Student: How does a small protein grip a mostly helical surface where greasy side chains, including a tryptophan, lie among charged and polar ones? The target is the translation repressor RelE from Candidatus Termititenax persephonae, and the binder is an 81-residue minibinder.

The target sequence: MPKSKPDTELLVQAQEDIRKIVNYLSEQSTLAADNFIQKVWHALDQLALFPESAPVSKNVRLSGEKYRTLVLVYNYLLFYKIHKQTVIVYRILNGKRNYGEFV

The starting binder: MKKKLSKAVFKFFFFLFKLHKSGDASYSSEIREVSILAFRLYRSGSKKDGKELVKLLEEFEKNGGNSKSFEKVKKFLKKVV

Predicted starting complex, target first:
């Protein structure tokens, strides 16, 4: 197989984050919601190929727990870890919040 | 209906992500487009179309996301969206 198969998993909390964000953006703009969904797909593809492509979190606690932060769109951040060749997406949160309390 | 449709569409999105990871290239070329169409119908579709989409998405899940059930979802969405 020419492609390595690193798994990518979305935790239940991350799935709920996506649901809330898509619904919120849909109330603002159909185009914004579509764009966010496309950026989620793009991020998941990127992480499947390049799991270490996003930097370790700048937050001291999250960095110590080895969380990585990938920038999406509209200030949303995707928080993930790499465990045994699996990318585990923990949360998707707005970067303007005090997200250290929610990750 | 709106809650039921919402649940079905988000389950569909996350199921498509799982199938995308399986590496089936014929699936992955269309998964993004079809997911967007499903969300558009969820947001602005008629009650009639919403009910039909729920039916098709439940069949898709029941059949384990096979190609035939995916094609039915895609064909319906492209027709009505």
């Amino acid at each position: 197989m020419p492609k390595s198969k690193p798994d990518t998993e979305l935790l239940v909390q991350a799935q709920e984050d996506i649901r809330k964000i898509v619904n919120y953006l849909s109330e603002q703009s159909t185009l914004a919601a579509d764009n966010f969904i496309q950026k989620v797909w793009h991020a998941l593809d990127q992480l499947a190929l390049f799991p270490e492509s996003a930097p370790v979190s700048k937050n001291v606690r999250l960095s110590g727990e080895k969380y990585r932060t990938l920038v999406l769109v509209y200030n949303y951040l995707l928080f993930y870890k790499i465990h045994k060749q699996t990318v585990i997406v923990y949360r998707i949160l707005n970067g303007k919040r005090n997200y250290g309390e929610f990750v | 209906m709106k809650k039921k449709l919402s649940k079905a569409v988000f389950k569909f999105f996350f199921f498509l992500f799982k199938l995308h990871k399986s590496g089936d290239a014929s699936y992955s070329s269309e998964i993004r487009e079809v997911s967007i169409l499903a969300f558009r119908l969820y947001r602005s579709g008629s009650k009639k179309d919403g009910k039909e989409l729920v039916k098709l998405l439940e069949e898709f899940e029941k059949n384990g996301g096979n190609s035939k059930s995916f094609e039915k979802v895609k064909k319906f969405l492209k027709k009505v969206v």

Tutor: We can follow it mutation by mutation. All structures and binding effects here are computed, and none is measured. Each round alters the best binder so far, the template, and is compared with it.

Student: The first round is S6D/F39Y. Binder Ser6, in helix 1, grazes target Arg19, while Phe39, in helix 2, rests against target Val22 and Ile37. What happens?

Tutor: The pair is predicted to diminish binding, so the template stays. Asp6 forms a salt bridge with target Arg19, and Tyr39 hydrogen-bonds to target Asn23, Ser26 and the Val22 backbone. Polar groups must shed water to pair up, and these bonds may not repay that cost.

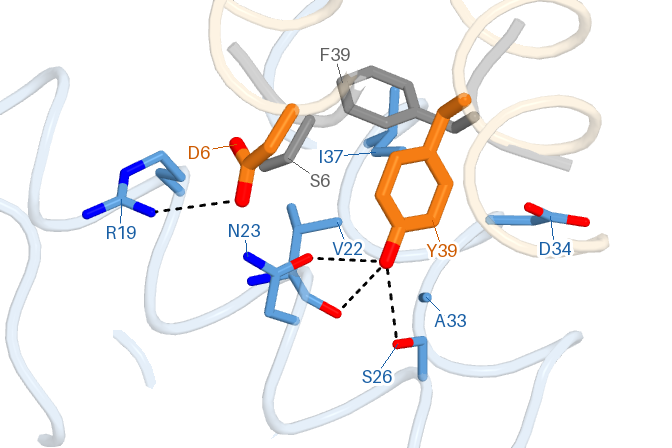
S6D/F39Y near target Arg19, Val22, Asn23 and Ser26, with old side chains gray, new ones orange and target residues blue. Each close-up shows one of several predicted models, with close polar atoms joined by dashes; the discussion ignores those that don't recur across predictions.

Student: What about Y42M? In helix 2, Tyr42 hydrogen-bonds to target Asn23.

Tutor: It comes out ahead in the prediction and becomes the template. Met42 only brushes target Asn23, and some packing elsewhere is lost, so the contacts don't explain the gain.

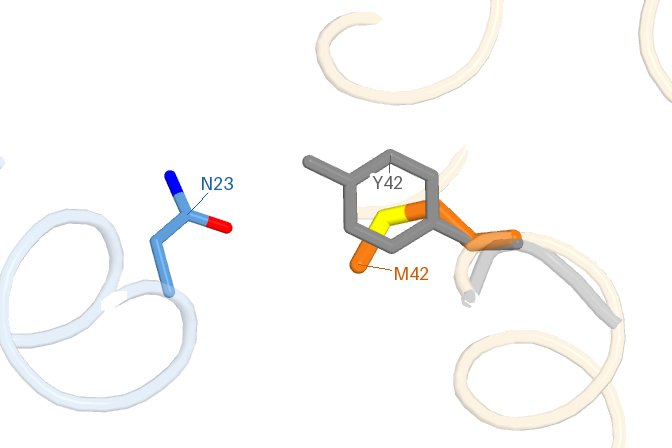
Y42M beside target Asn23.

Student: And F39Y alone, changing the ring that lies on target Val22 and Ile37?

Tutor: That is predicted to destabilize the complex greatly, and it is dropped. Tyr39 keeps both contacts and adds target Ala33. The only chemical addition is a hydroxyl, which may be awkward to accommodate on this largely nonpolar patch.

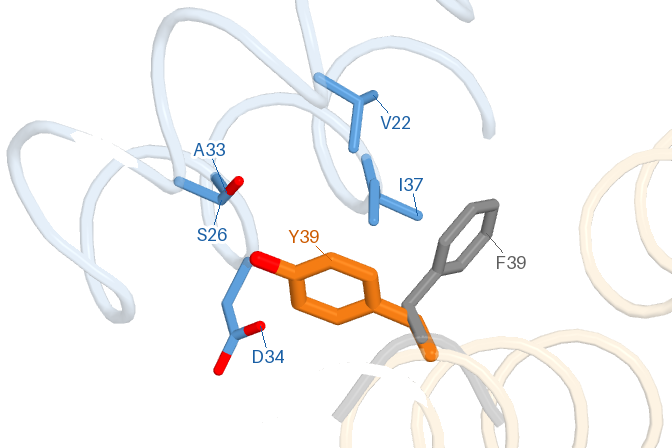
F39Y among target Val22, Ala33 and Ile37.

Student: Next is F17M/I31Y. Phe17, in helix 1, touches target Thr8, Leu10, Trp41 and Leu44; Ile31, in helix 2, touches the same tryptophan.

Tutor: Together they are predicted to boost binding, and both are carried forward. Met17 lies against target Val40, Trp41 and Leu44, and Tyr31 stays on the tryptophan. A flexible methionine may settle better here, or tyrosine may offer the indole a broader face, but their effects can't be separated.

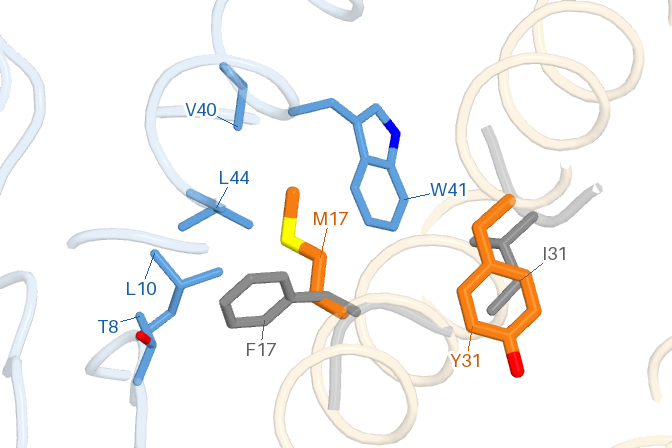
F17M/I31Y with target Leu10, Val40, Trp41 and Leu44.

Student: How does F13M/F39Y fare? Phe13, in helix 1, contacts target Ile37 and Trp41, and Phe39 still covers target Val22 and Ile37.

Tutor: It comes out behind in the prediction and is set aside. Met13 keeps target Ile37 but loses the tryptophan, while Tyr39 adds a hydrogen bond to target Ser26. Given its showing alone, the tyrosine could account for the decline.

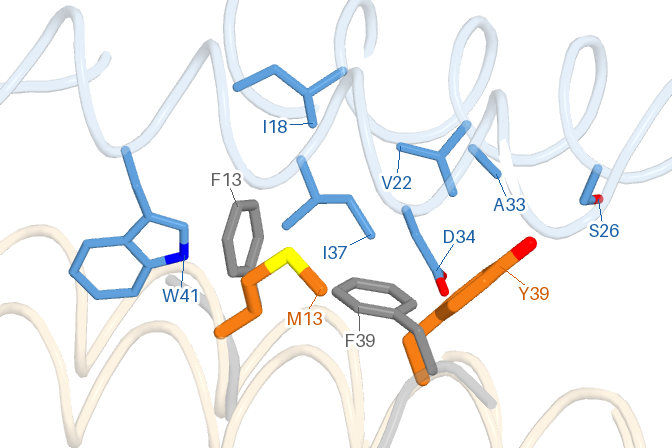
F13M/F39Y near target Val22, Ser26, Ile37 and Trp41.

Student: Then F13M/L16I? Leu16 is also in helix 1 and, like Phe13, leans on target Trp41.

Tutor: This pair is predicted to be strongly deleterious, so neither is kept. Ile16 still reaches target Trp41, but Met13 touches only target Ile37, and binder Tyr31 loses the tryptophan too. Thinner cover around that ring is a plausible cause.

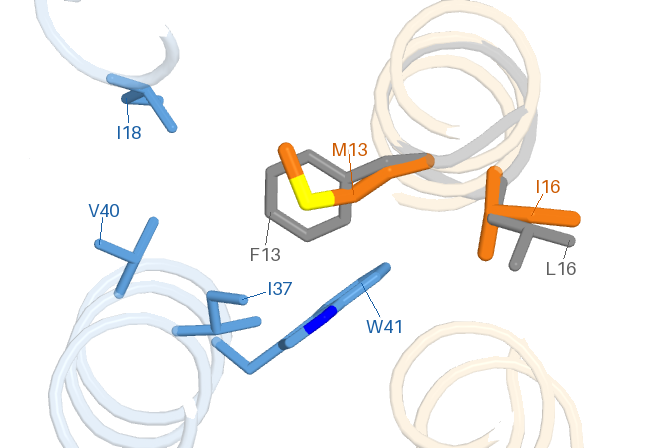
F13M/L16I beside target Ile37, Val40 and Trp41.

Student: In F15M/R32A, Phe15 of helix 1 has no lasting target contact, while Arg32 of helix 2 lies along target Gln38 and Trp41. The result?

Tutor: It is predicted to be roughly neutral, and the template stands. Met15 stays out of the interface, and Ala32 still meets target Trp41. That suggests the long, charged arginine is dispensable.

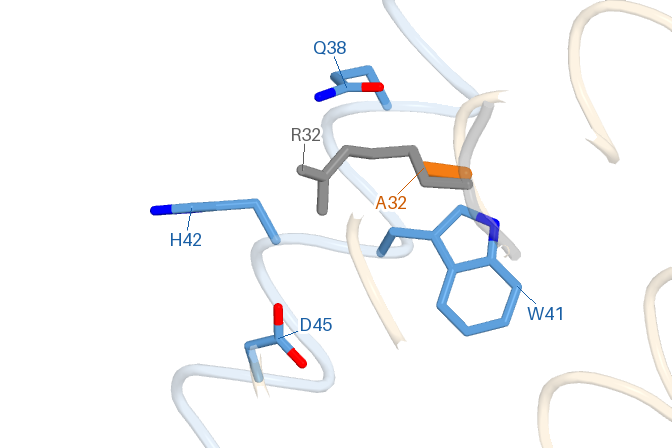
R32A near target Gln38, Trp41 and Asp45.

Student: What of F39Y/M42Y? Phe39 sits on target Val22 and Ile37, and Met42 skims target Asn23.

Tutor: The variant falls far behind in the prediction and is discarded. Tyr39 hydrogen-bonds to target Ser26 and the Val22 backbone, Tyr42 hardly reaches target Asn23, and binder Arg43 loses its salt bridge to target Asp34. Both mutations probably contribute, since each tyrosine is the poorer option when compared singly.

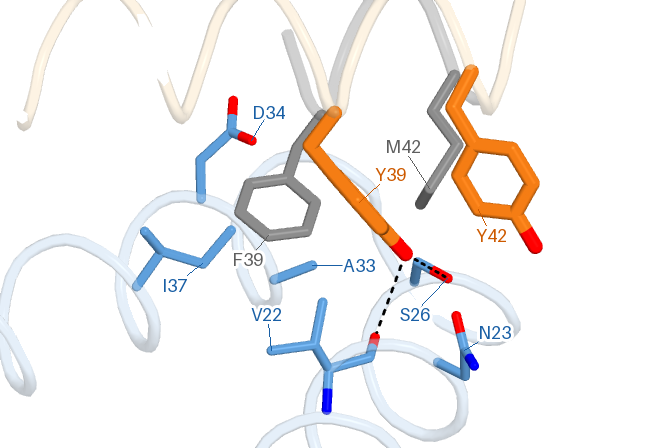
F39Y/M42Y with target Val22, Asn23, Ser26 and Asp34.

Student: Now K21S/S35R. Lys21, in a loop, touches target Thr8 and forms a salt bridge with target Glu9. Ser35, in helix 2, hydrogen-bonds to target Trp41.

Tutor: These are predicted to diminish binding sharply, and the template is unchanged. The binder can't be placed reliably, so there are no new contacts to read. Arginine might crowd the tryptophan, or the lysine's charge might be missed.

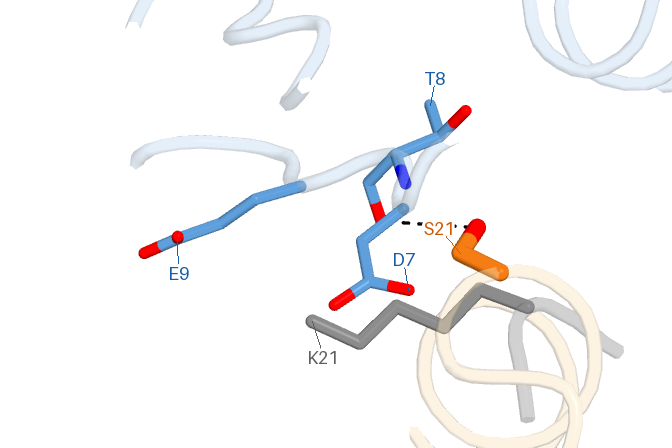
K21S near target Asp7, Thr8 and Glu9.

Student: And I36R/R43K, both in helix 2? Ile36 contacts target Asp34, Ile37 and Gln38; Arg43 touches target Ser26 and pairs with that aspartate.

Tutor: The combination is predicted to be deleterious and isn't retained. Arg36 keeps only target Gln38. Lys43 touches target Thr30 and bonds to the target's Ser26 backbone, but makes no salt bridge. Added positive charge apparently doesn't replace the lost packing and ion pair.

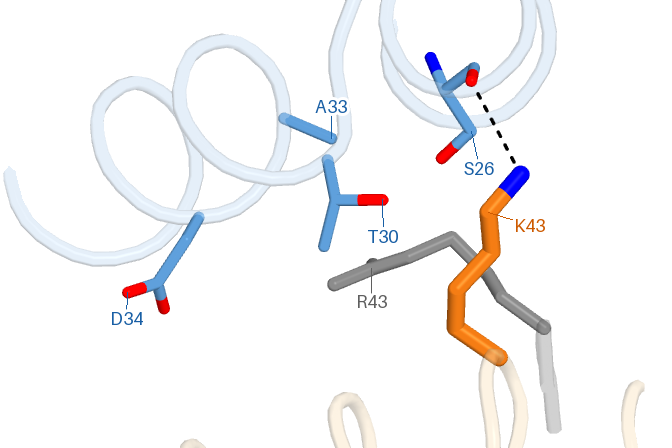
R43K beside target Ser26, Thr30 and Asp34.

Student: F10L/R32M comes next. Phe10, in helix 1, covers target Arg19, Val22 and Asn23, and Arg32 contacts target Gln38 and Trp41.

Tutor: It is predicted to destabilize the complex, so the template holds. Leu10 meets target Ile18 and Arg19, Met32 adds target His42 to the arginine's contacts, and binder Ser35 loses its bond to the tryptophan. Leucine may be too small to span the ring's patch, though either mutation could be responsible.

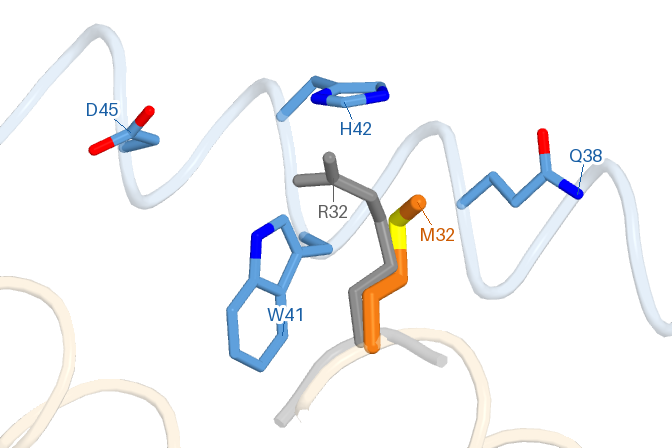
R32M with target Gln38, Trp41 and His42.

Student: What about F13M/R32A? Phe13 rests on target Ile37 and Trp41, and Arg32 on target Gln38 and Trp41.

Tutor: This pairing is predicted to be beneficial and becomes the template. Met13 and Ala32 both contact target Trp41, although binder Ser35 loses its hydrogen bond there. Methionine misses that ring in both variants that keep Arg32, so perhaps alanine lets the helices settle differently around it. Neither mutation earns the credit alone.

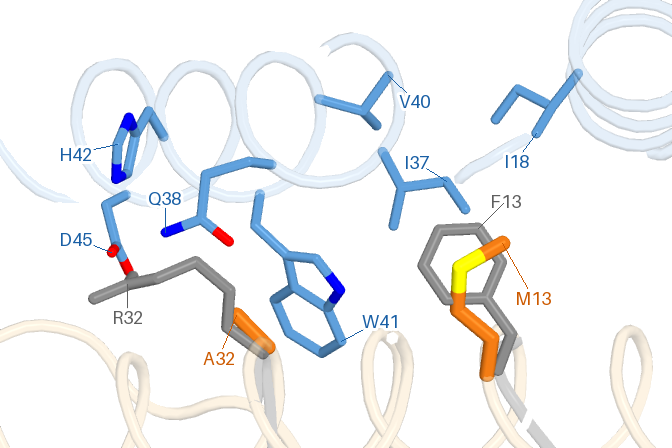
F13M/R32A around target Ile37, Gln38 and Trp41.

Student: How about M17K? Met17 nestles against target Leu10, Trp41 and Leu44.

Tutor: Lysine is predicted to diminish binding severely, so methionine stays. No dependable bound arrangement emerges. The two are similar in length, but lysine would probably bury a charge among nonpolar neighbours that accept either phenylalanine or methionine.

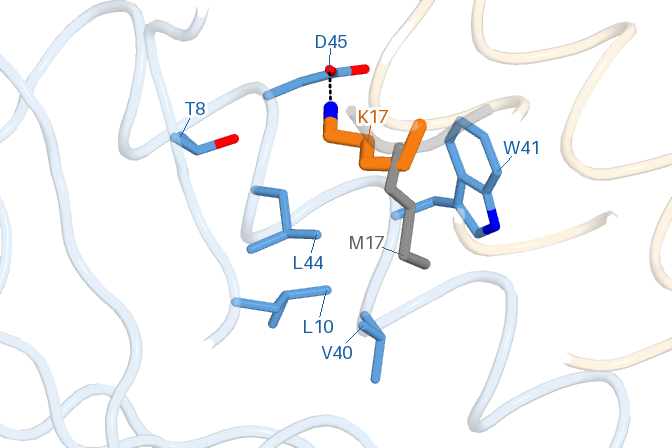
M17K among target Leu10, Trp41 and Leu44.

Student: And S28I? In the present template, Ser28 of helix 2 hydrogen-bonds to target Asp45.

Tutor: In the prediction it comes out far behind, and it is dropped. The binder's position becomes uncertain. Isoleucine has no hydroxyl to offer the carboxylate, and its branched bulk may also crowd it.

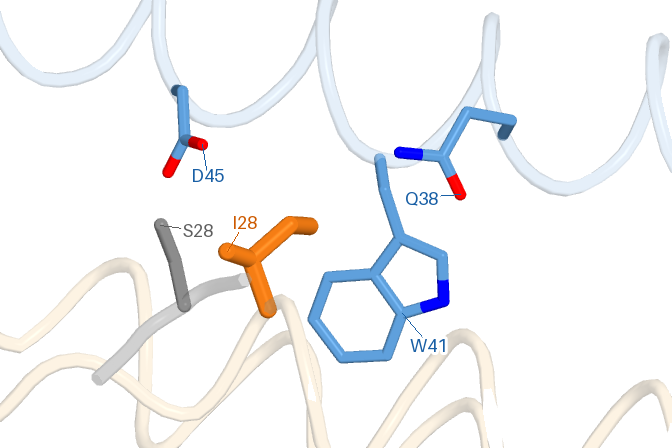
S28I laid onto the template's pose, near target Gln38, Trp41 and Asp45.

Student: S28I/L57I changes that same partner of target Asp45, plus Leu57 in helix 3, which has no regular contact with the target. What follows?

Tutor: It is predicted to be highly deleterious as well, and isn't adopted. Again the complex can't be modelled with confidence. S28I alone could explain this, and L57I offers no evident rescue.

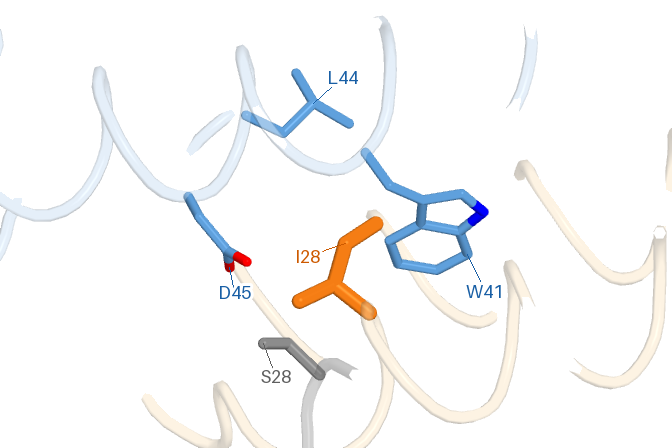
S28I overlaid on the template's pose, with target Trp41, Leu44 and Asp45.

Student: Next, F39Y/L41V. Phe39 contacts target Val22 and Ile37, while binder Leu41, also in helix 2, has no consistent target partner.

Tutor: They are predicted to destabilize the complex markedly, leaving the template as it is. No trustworthy pose results. Tyrosine is already suspect, and valine, a poorer helix former than leucine, might add to the trouble.

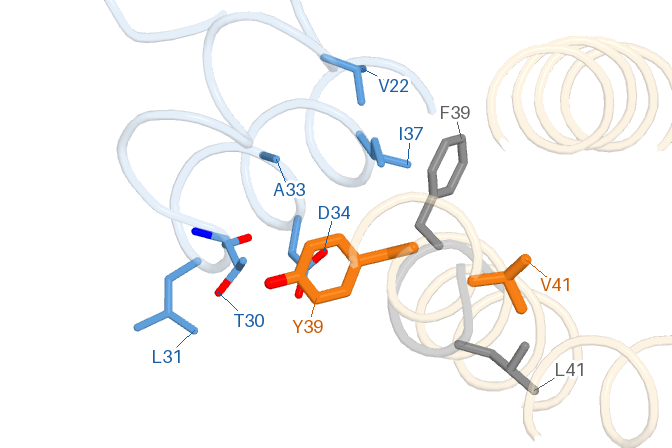
F39Y/L41V placed on the template's pose, near target Val22, Ala33 and Ile37.

Student: What does H20A/F39Y do? His20, in the loop, touches target Trp41 and hydrogen-bonds to target Asp45; Phe39 has its usual valine and isoleucine partners.

Tutor: It lands far behind in the prediction and is set aside. Ala20 keeps the tryptophan contact without the hydrogen bond. Tyr39 bonds to target Ser26 and the Val22 backbone, while binder Arg43 loses its bridge to target Asp34. Both losses may matter, but the histidine's share is unclear.

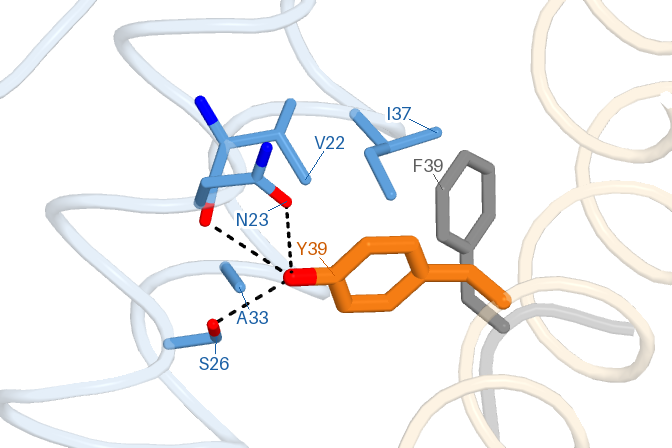
F39Y beside target Val22, Ser26 and Ile37.

Student: And S6E/F39Y? Ser6 now has no persistent target contact, and Phe39 remains on target Val22 and Ile37.

Tutor: The pair is predicted to diminish binding greatly, so it isn't kept. Glu6 pairs with target Arg19, both new residues hydrogen-bond to target Asn23, and Tyr39 also bonds to target Ser26. Yet binder Arg43 again loses its salt bridge. The added polar contacts seem unable to offset the tyrosine.

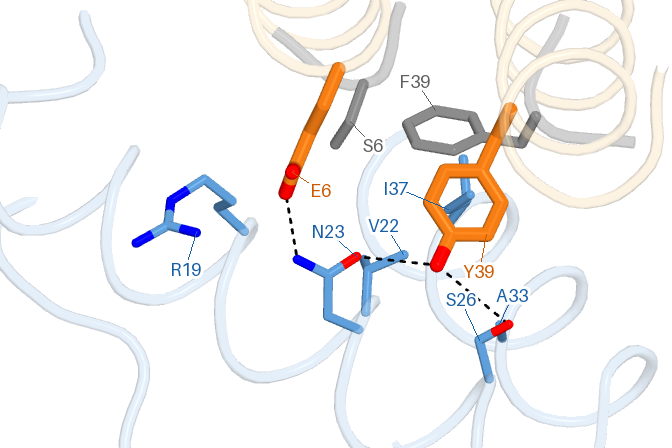
S6E/F39Y with target Arg19, Val22, Asn23 and Ser26.

Student: What about F39Y by itself on this template, at the same contact with target Val22 and Ile37?

Tutor: It is predicted to be strongly deleterious, and phenylalanine stays. Tyr39 bonds to target Ser26 and the Val22 backbone, while binder Arg43 loses target Thr30 and Asp34. The hydroxyl may be costly to bury and may disturb its neighbours. With or without hydrogen bonds, every Tyr39 variant trails its template in the prediction.

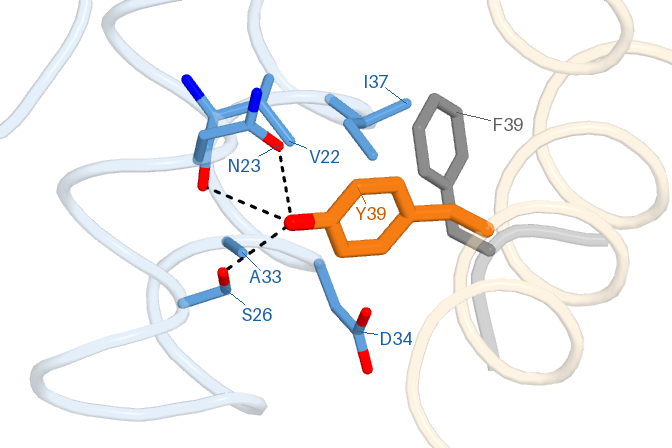
F39Y among target Val22, Ser26, Asp34 and Ile37.

Student: Which design is best overall?

Tutor: The one carrying F13M/F17M/I31Y/R32A/Y42M. It comes out far ahead of the start in the prediction, with a confidently modelled interface.

Its sequence: MKKKLSKAVFKFMFFLMKLHKSGDASYSSEYAEVSILAFRLMRSGSKKDGKELVKLLEEFEKNGGNSKSFEKVKKFLKKVV

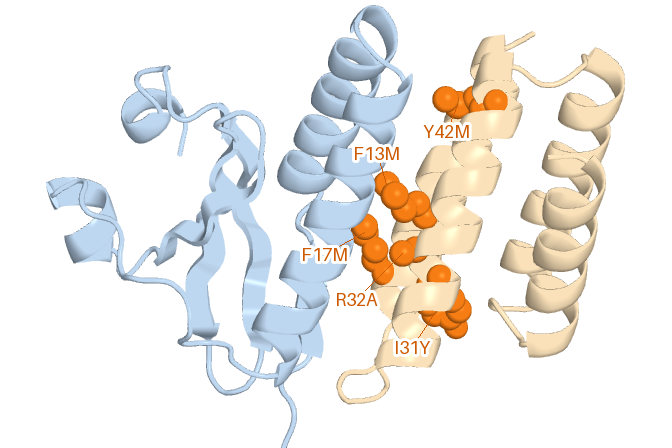
The whole final complex, with the target pale blue, the binder pale orange and side chains that differ from the start as orange spheres.

Student: So what does this target want from a binder?

Tutor: The predictions favor a mostly nonpolar enclosure for target Trp41, built from binder Met13, Leu16, Met17, His20, Tyr31 and Ala32, though the mutations among these gain their support in pairs. Aromatic rings cover the neighbouring surface: binder Phe10 on target Arg19 and Val22, Phe14 around target Leu10 and Ile18, and Phe39 on target Val22 and Ile37, with binder Ile36 alongside. Polar partners serve the acids, with binder His20 and Ser28 bonding to target Asp45, and binder Arg40 and Arg43 pairing with target Asp34. At binder position 42, methionine is preferred to tyrosine.

In the binder, the predictions argue against a lysine at 17, a bulky nonpolar residue at 28 and a tyrosine at 39, and, less certainly, an arginine at 35 or 36. Extra hydrogen bonds and salt bridges are no guarantee of better predicted binding here, so preserve the nonpolar fit and the existing aspartate partners first.